Student: The target is a DUF952 domain-containing protein from Bacteroidota.

Target sequence: MATIYHVTTRAEWEQAQQQGFYEAASLPVEGFIHASADERQVQGVLQRYFAGQSGLVKLTIDTSKLTHELKWELAPSVGEEFPHIYGPLNVEAVVSVEQLDS

Starting minibinder: QPIFARLTPAERRRLRRALRRAGRDPRAQHRAFLRFMRRIERRFGRRGRRALRYIQQIPPPSYQFQQFMVWMMRNLRQLGILPPPDQQ

Modelled complex:
Amino acid sequence: MATIYHVTTRAEWEQAQQQGFYEAASLPVEGFIHASADERQVQGVLQRYFAGQSGLVKLTIDTSKLTHELKWELAPSVGEEFPHIYGPLNVEAVVSVEQLDS
Amino acid sequence: QPIFARLTPAERRRLRRALRRAGRDPRAQHRAFLRFMRRIERRFGRRGRRALRYIQQIPPPSYQFQQFMVWMMRNLRQLGILPPPDQQ
Repeated sequence: MATIYHVTTRAEWEQAQQQGFYEAASLPVEGFIHASADERQVQGVLQRYFAGQSGLVKLTIDTSKLTHELKWELAPSVGEEFPHIYGPLNVEAVVSVEQLDS
Repeated sequence: QPIFARLTPAERRRLRRALRRAGRDPRAQHRAFLRFMRRIERRFGRRGRRALRYIQQIPPPSYQFQQFMVWMMRNLRQLGILPPPDQQ
């Protein structure tokens, strides 16, 4: 099982479960959902985008269950490839949810 | 659907002009996107408000804004809102 990760708020994830799919704010703007390949990339995302925020969850996503294209693209400002989901995330692809509150 | 795929012809021209005026200055580019989104966000409801907030949260100088500009310029060129890089 190949997995990738996504950080969002508990409220956003709860709404996604009600409607059957998840849309990140990046999707209507950039055209894809940003994801992370591993825990190290997750920690970088938390530091760069979510510092000081509470109410966060980490979604573990089974890539074999995605219903939209997954592309691995270089993020020049970080110097690493990150997985990008080019469409809404079907909730069935999420195999684990971890609360990140501390 | 990306919001930028659903712009009217007038909105497309306004965005193109705003980005041309901003040139390559990151702060001017960011202001151009914010000003543009403020003008149109009501037409897109909750998605427009989320898009405006998303752009507000990535001000220059930041890695996030640099990355946003890479993806956004690609998207706008693919949509025909901006010309290919070699035509300016």

All structures and binding effects here are computed predictions, untested by experiment.

What happens with Y63->P and W71->F, both in the binder's helix 4?

Tutor: This mutant comes out ahead in the prediction and becomes the parent for further substitutions. P63 still touches target S77 but loses a backbone hydrogen bond. F71 keeps tryptophan's contacts with target F32, H34 and H84 and adds P76, while binder R46 gains a salt bridge to target E12. The smaller ring may fit better, though either substitution could be responsible.

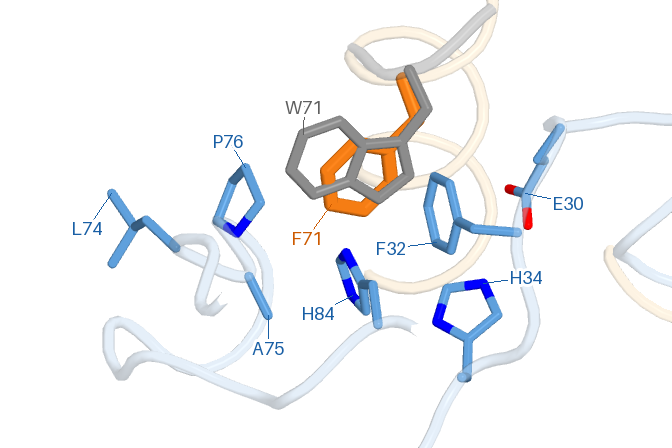
W71->F near target F32, H34, P76 and H84, with the old side chain gray, the new one orange and target residues blue. Dashes in these pictures mark polar contacts in a single prediction; the description keeps to bonds found in a majority of the models.

Student: And P2->W, in the N-terminal loop, with F71->W?

Tutor: That is a large predicted loss. P2 only grazes the target around P28, whereas F71 sits against its aromatic patch. The mutant has no reliable pose, so contacts cannot explain the result.

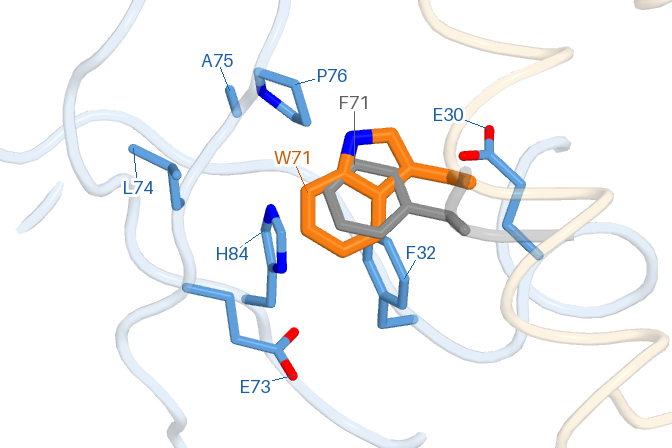
F71->W beside target F32, P76 and H84.

Student: What does R50->H do in helix 3?

Tutor: It is expected to hurt badly. Arginine forms a salt bridge with target E12, hydrogen-bonds to the E23 backbone and rests against A25. Histidine merely brushes A25, probably lacking the necessary reach and charge.

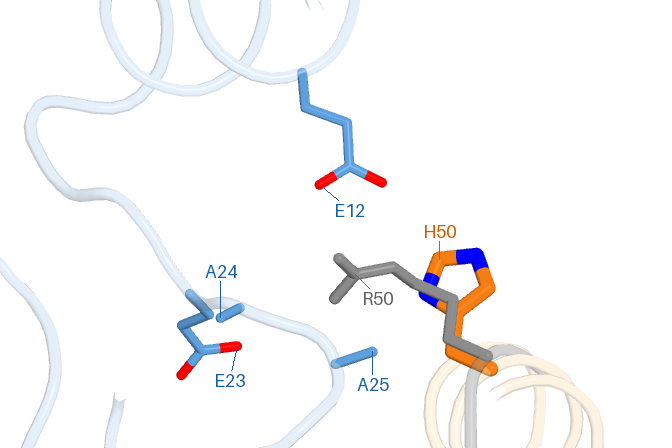
R50->H beside target E12, E23 and A25.

Student: How about Y54->E, one turn along?

Tutor: It is predicted to be very damaging. Tyrosine lies across target A25, S26, V29 and E30, hydrogen-bonding to E30. The mutant cannot be placed with confidence, but exchanging that ring for a negative charge near E30 is plausibly unfavorable.

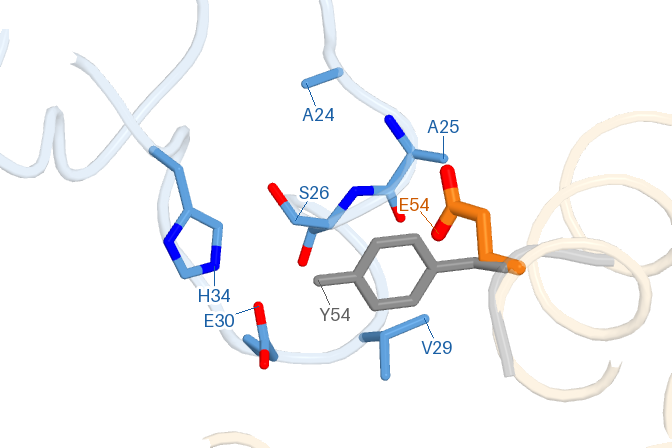
Y54->E overlaid on the parent's pose, near target A25, S26, V29 and E30.

Student: And M72->T in helix 4?

Tutor: It brings a predicted gain and is carried forward. Methionine presses against target V29 and E30, which threonine hardly reaches. Binder F71 and N75 now contact E30, so the shorter side chain may let its neighbors settle closer.

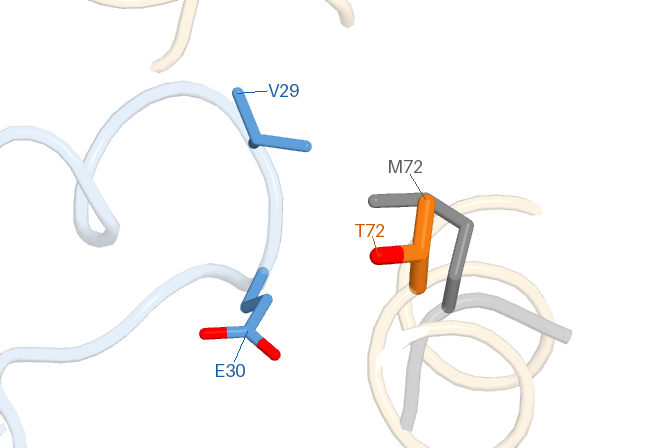
M72->T beside target V29 and E30.

Student: What about F71->L?

Tutor: This is expected to be a much weaker binder. Phenylalanine contacts target E30, F32, H34, P76 and H84, while leucine retains only F32. Hydrophobicity alone seems insufficient without the broad, flat ring.

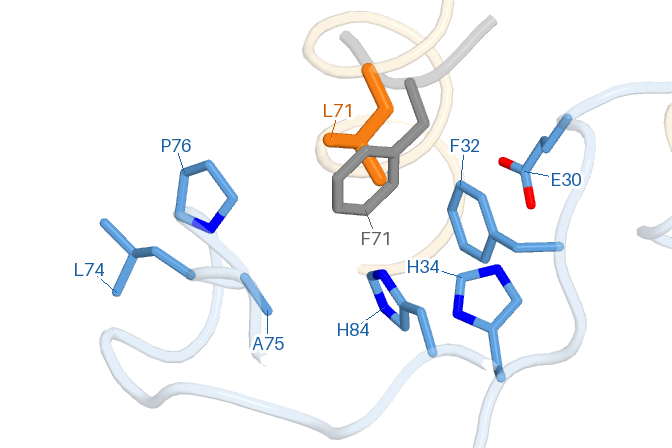
F71->L beside target F32, H34 and H84.

Student: How does P2->G fare with Q67->D in helix 4?

Tutor: The pair is predicted to be advantageous, giving a new parent. G2 has less contact with target P28 than proline does. D67 keeps glutamine's hydrogen bonds to target S77 and its contact with A75, but loses P76. Binder Q64 gains a hydrogen bond to the target's R48 backbone. A short carboxylate may suit the S77 loop, although neither substitution is tested alone.

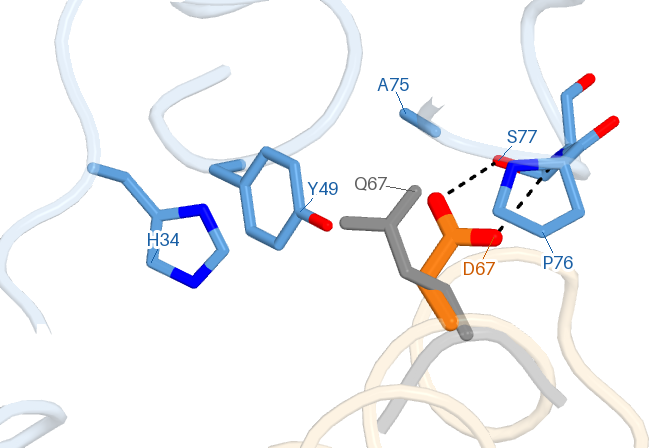
Q67->D beside target A75, P76 and S77.

Student: What about F4->K, in the N-terminal loop, with F71->R?

Tutor: The mutant comes out far behind in the prediction. K4 exchanges packing against target V29 for a hydrogen bond to its backbone. R71 forms a salt bridge with target E30 and keeps F32, but loses H34, A75 and H84. The polar contacts apparently cannot replace the aromatic packing.

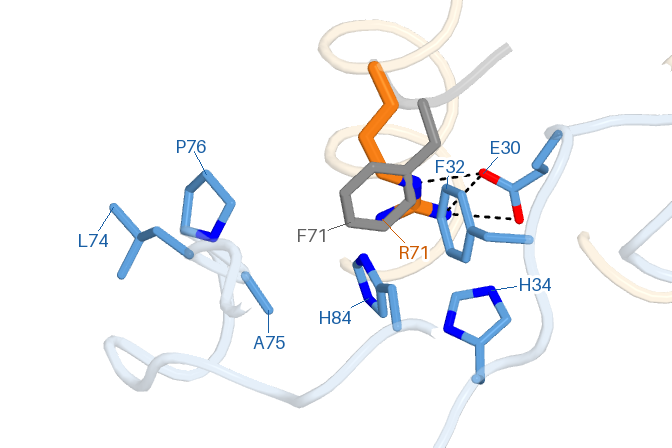
F71->R beside target E30, F32, H34 and H84.

Student: And F68->R with R74->N, both in helix 4?

Tutor: Together they are expected to hurt greatly. F68 covers target V29 and E30, whereas arginine only skims E30 and Y49. N74 gives up the salt bridge to target E73. Either loss could matter.

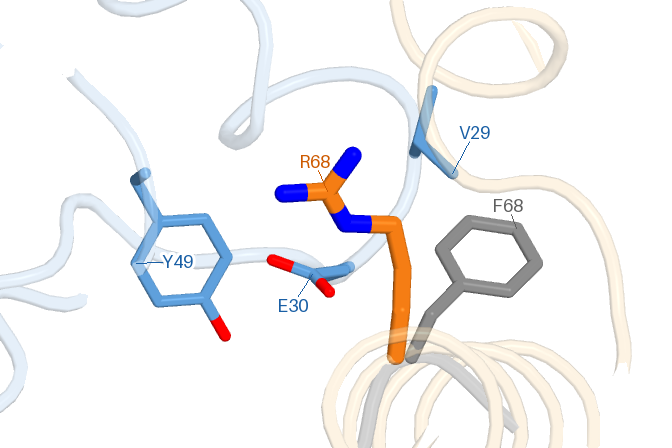
F68->R beside target V29, E30 and Y49.

Student: Suppose F71->R comes with N75->L, one turn along?

Tutor: The predicted loss is large. R71 hydrogen-bonds to the target's L74 backbone but retains only F32 of the ring's partners. L75 loses asparagine's hydrogen bond to the target's V29 backbone and its contact with E30. Salt bridges to target E23 and E73 also disappear.

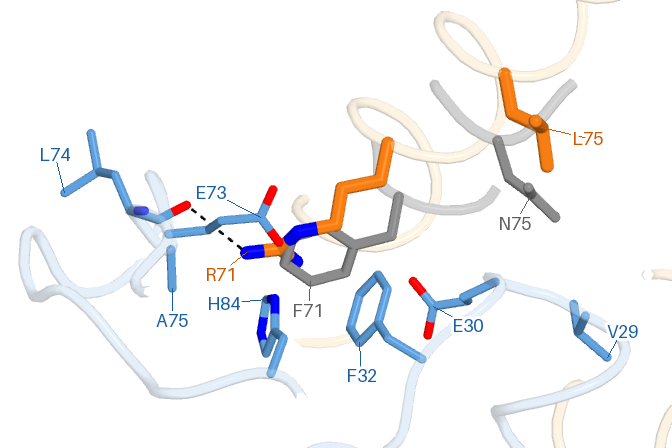
F71->R and N75->L near target V29, E30, F32 and L74.

Student: And F71->D with N75->L?

Tutor: That is predicted to be severely damaging. D71 keeps target F32 but puts a negative charge near E30, suggesting repulsion on top of lost packing. L75 touches target E30, yet its side chain cannot hydrogen-bond to V29.

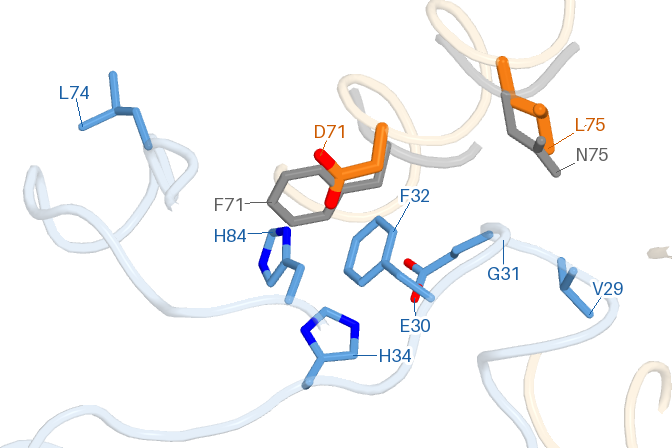
F71->D and N75->L near target V29, E30 and F32.

Student: What about I55->Y in helix 3, with D67->N?

Tutor: It falls far behind in the prediction. Y55 makes fuller contact with target V29 than isoleucine does. N67 keeps the hydrogen bonds to target S77 but loses its charge and its packing against A75 and S77. These modest changes do not clearly explain so large an effect.

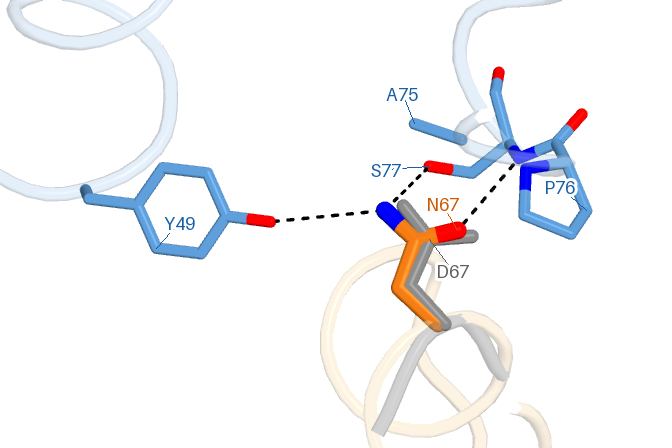
D67->N beside target A75, P76 and S77.

Student: How about G2->S with F71->R?

Tutor: A much weaker binder is expected. S2, like glycine, only brushes the target around P28. R71 pairs with target E30 but loses H34, A75 and H84, and binder N75 lets go of target V29 and E30.

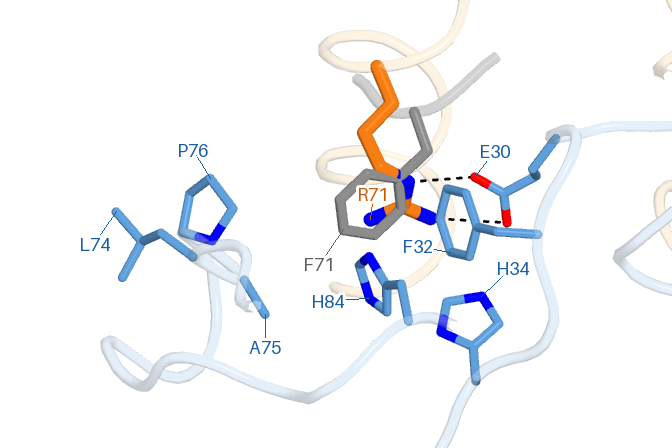
F71->R near target E30, F32, A75 and H84.

Student: What does F71->R do alone?

Tutor: It gives a large predicted loss by itself. Despite the salt bridge to target E30, the ring's contacts with H34, A75 and H84 are again missing. This substitution could therefore account for the paired mutants containing it, leaving the effects of its partners uncertain.

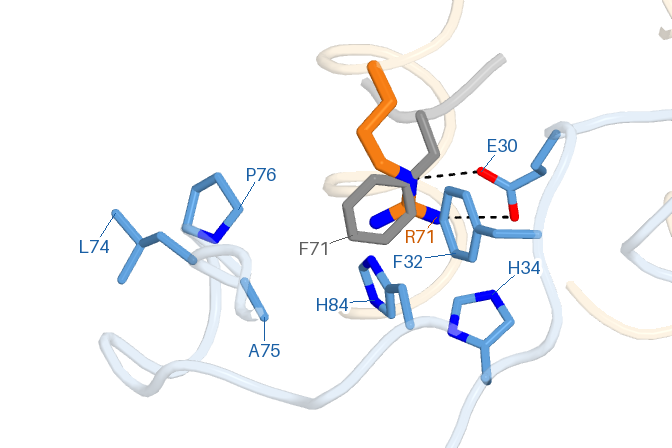
F71->R among target E30, F32, H34 and H84.

Student: And R47->V in helix 3, with D67->I?

Tutor: They are expected to hurt substantially. V47 touches target P28 in place of arginine's salt bridge to E23. I67 keeps target A75 but loses the hydrogen bonds to S77. Both put hydrocarbon where polar groups seem useful.

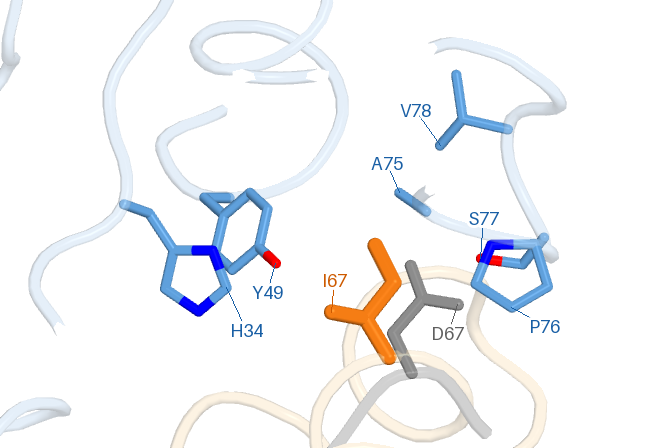
D67->I beside target A75, P76 and S77.

Student: What happens with P63->Y and N75->R?

Tutor: This mutant comes out behind in the prediction. Y63 rests more fully against target S77 than proline does. R75 contacts target G31 instead of V29 and E30, and binder R46 loses its salt bridge to target E12. Those losses may outweigh the added packing.

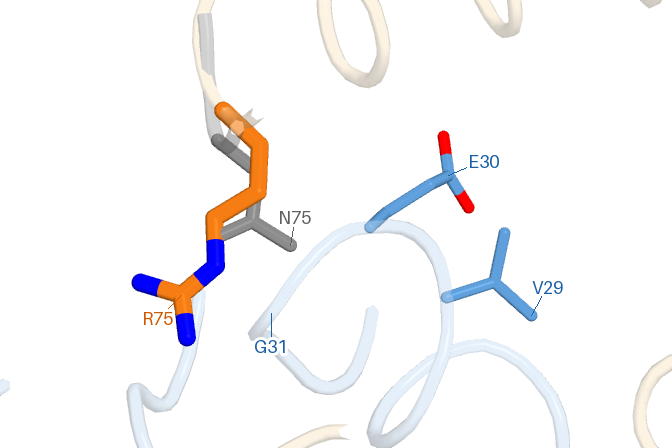
N75->R beside target V29, E30 and G31.

Student: How about Q64->E with F68->S, in helix 4?

Tutor: The combination is predicted to be highly damaging. E64 touches target R48 and Y49 but lacks glutamine's hydrogen bond to the R48 backbone. S68 hydrogen-bonds to target E30, perhaps a poor exchange for a ring covering V29 and E30.

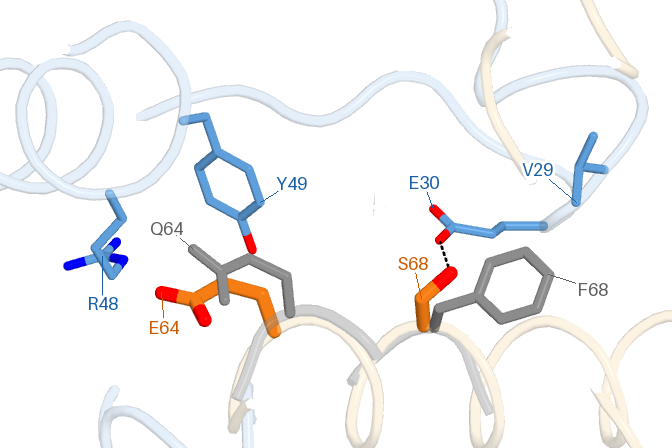
Q64->E and F68->S near target V29, E30, R48 and Y49.

Student: And I3->K, in the N-terminal loop, with D67->E?

Tutor: That is a heavy predicted loss. In the parent, I3 lies against target P28, with their backbones hydrogen-bonded, and D67 engages target S77. The mutant has no trustworthy pose, so the cause remains unclear.

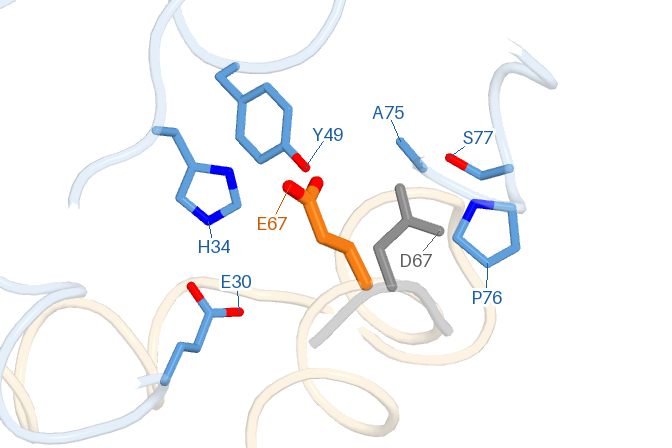
D67->E overlaid on the parent's pose, near target A75, P76 and S77.

Student: What does Y54->F do?

Tutor: It is predicted to be tolerated, about level with the parent, which stays unchanged. Phenylalanine loses the hydrogen bond to target E30 but still lies against A25, S26 and E30. Taken with Y54->E, this suggests the ring matters more than the hydroxyl.

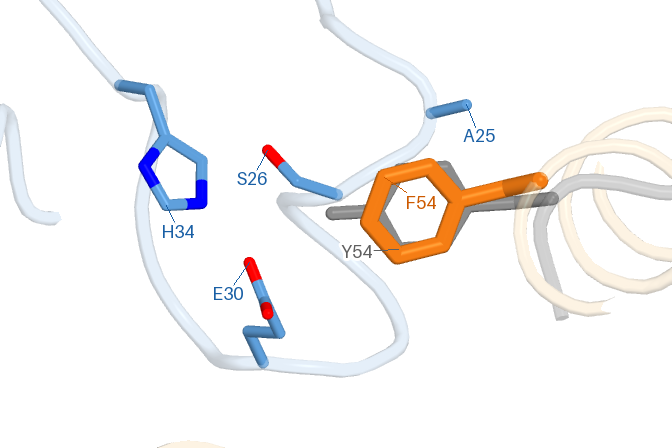
Y54->F beside target A25, S26 and E30.

Student: Which design is best overall?

Tutor: The one carrying P2->G, Y63->P, Q67->D, W71->F and M72->T, which is expected to be a much stronger binder than the start.

Its sequence: QGIFARLTPAERRRLRRALRRAGRDPRAQHRAFLRFMRRIERRFGRRGRRALRYIQQIPPPSPQFQDFMVFTMRNLRQLGILPPPDQQ

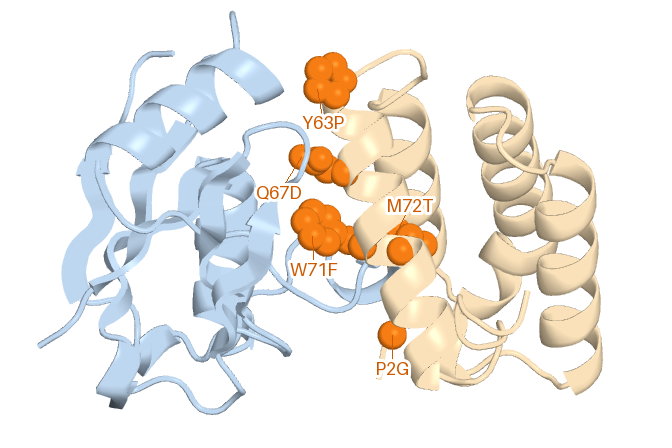
The final complex, with the target pale blue, the binder pale orange and side chains that differ from the start as orange spheres.

Student: So what does this target want from a binder?

Tutor: The predictions favor an aromatic core with polar contacts around it. Single substitutions give the clearest support: phenylalanine at binder position 71 against target F32, H34 and H84; tyrosine or phenylalanine at 54 over target A25, S26 and E30; arginine at 50 reaching target E12 and E23; and threonine rather than methionine at 72.

Paired substitutions suggest, less certainly, keeping binder F68 against target V29, binder I3 against target P28, and aspartate at 67 beside target S77. They also favor the amides of binder Q64 and N75 for hydrogen bonds to the target's backbone, and binder R47 and R74 for salt bridges to target E23 and E73.

The predictions argue against leucine or a charged residue at 71, glutamate at 54 and histidine at 50. Even a new salt bridge does not appear to repay the loss of a well-seated ring.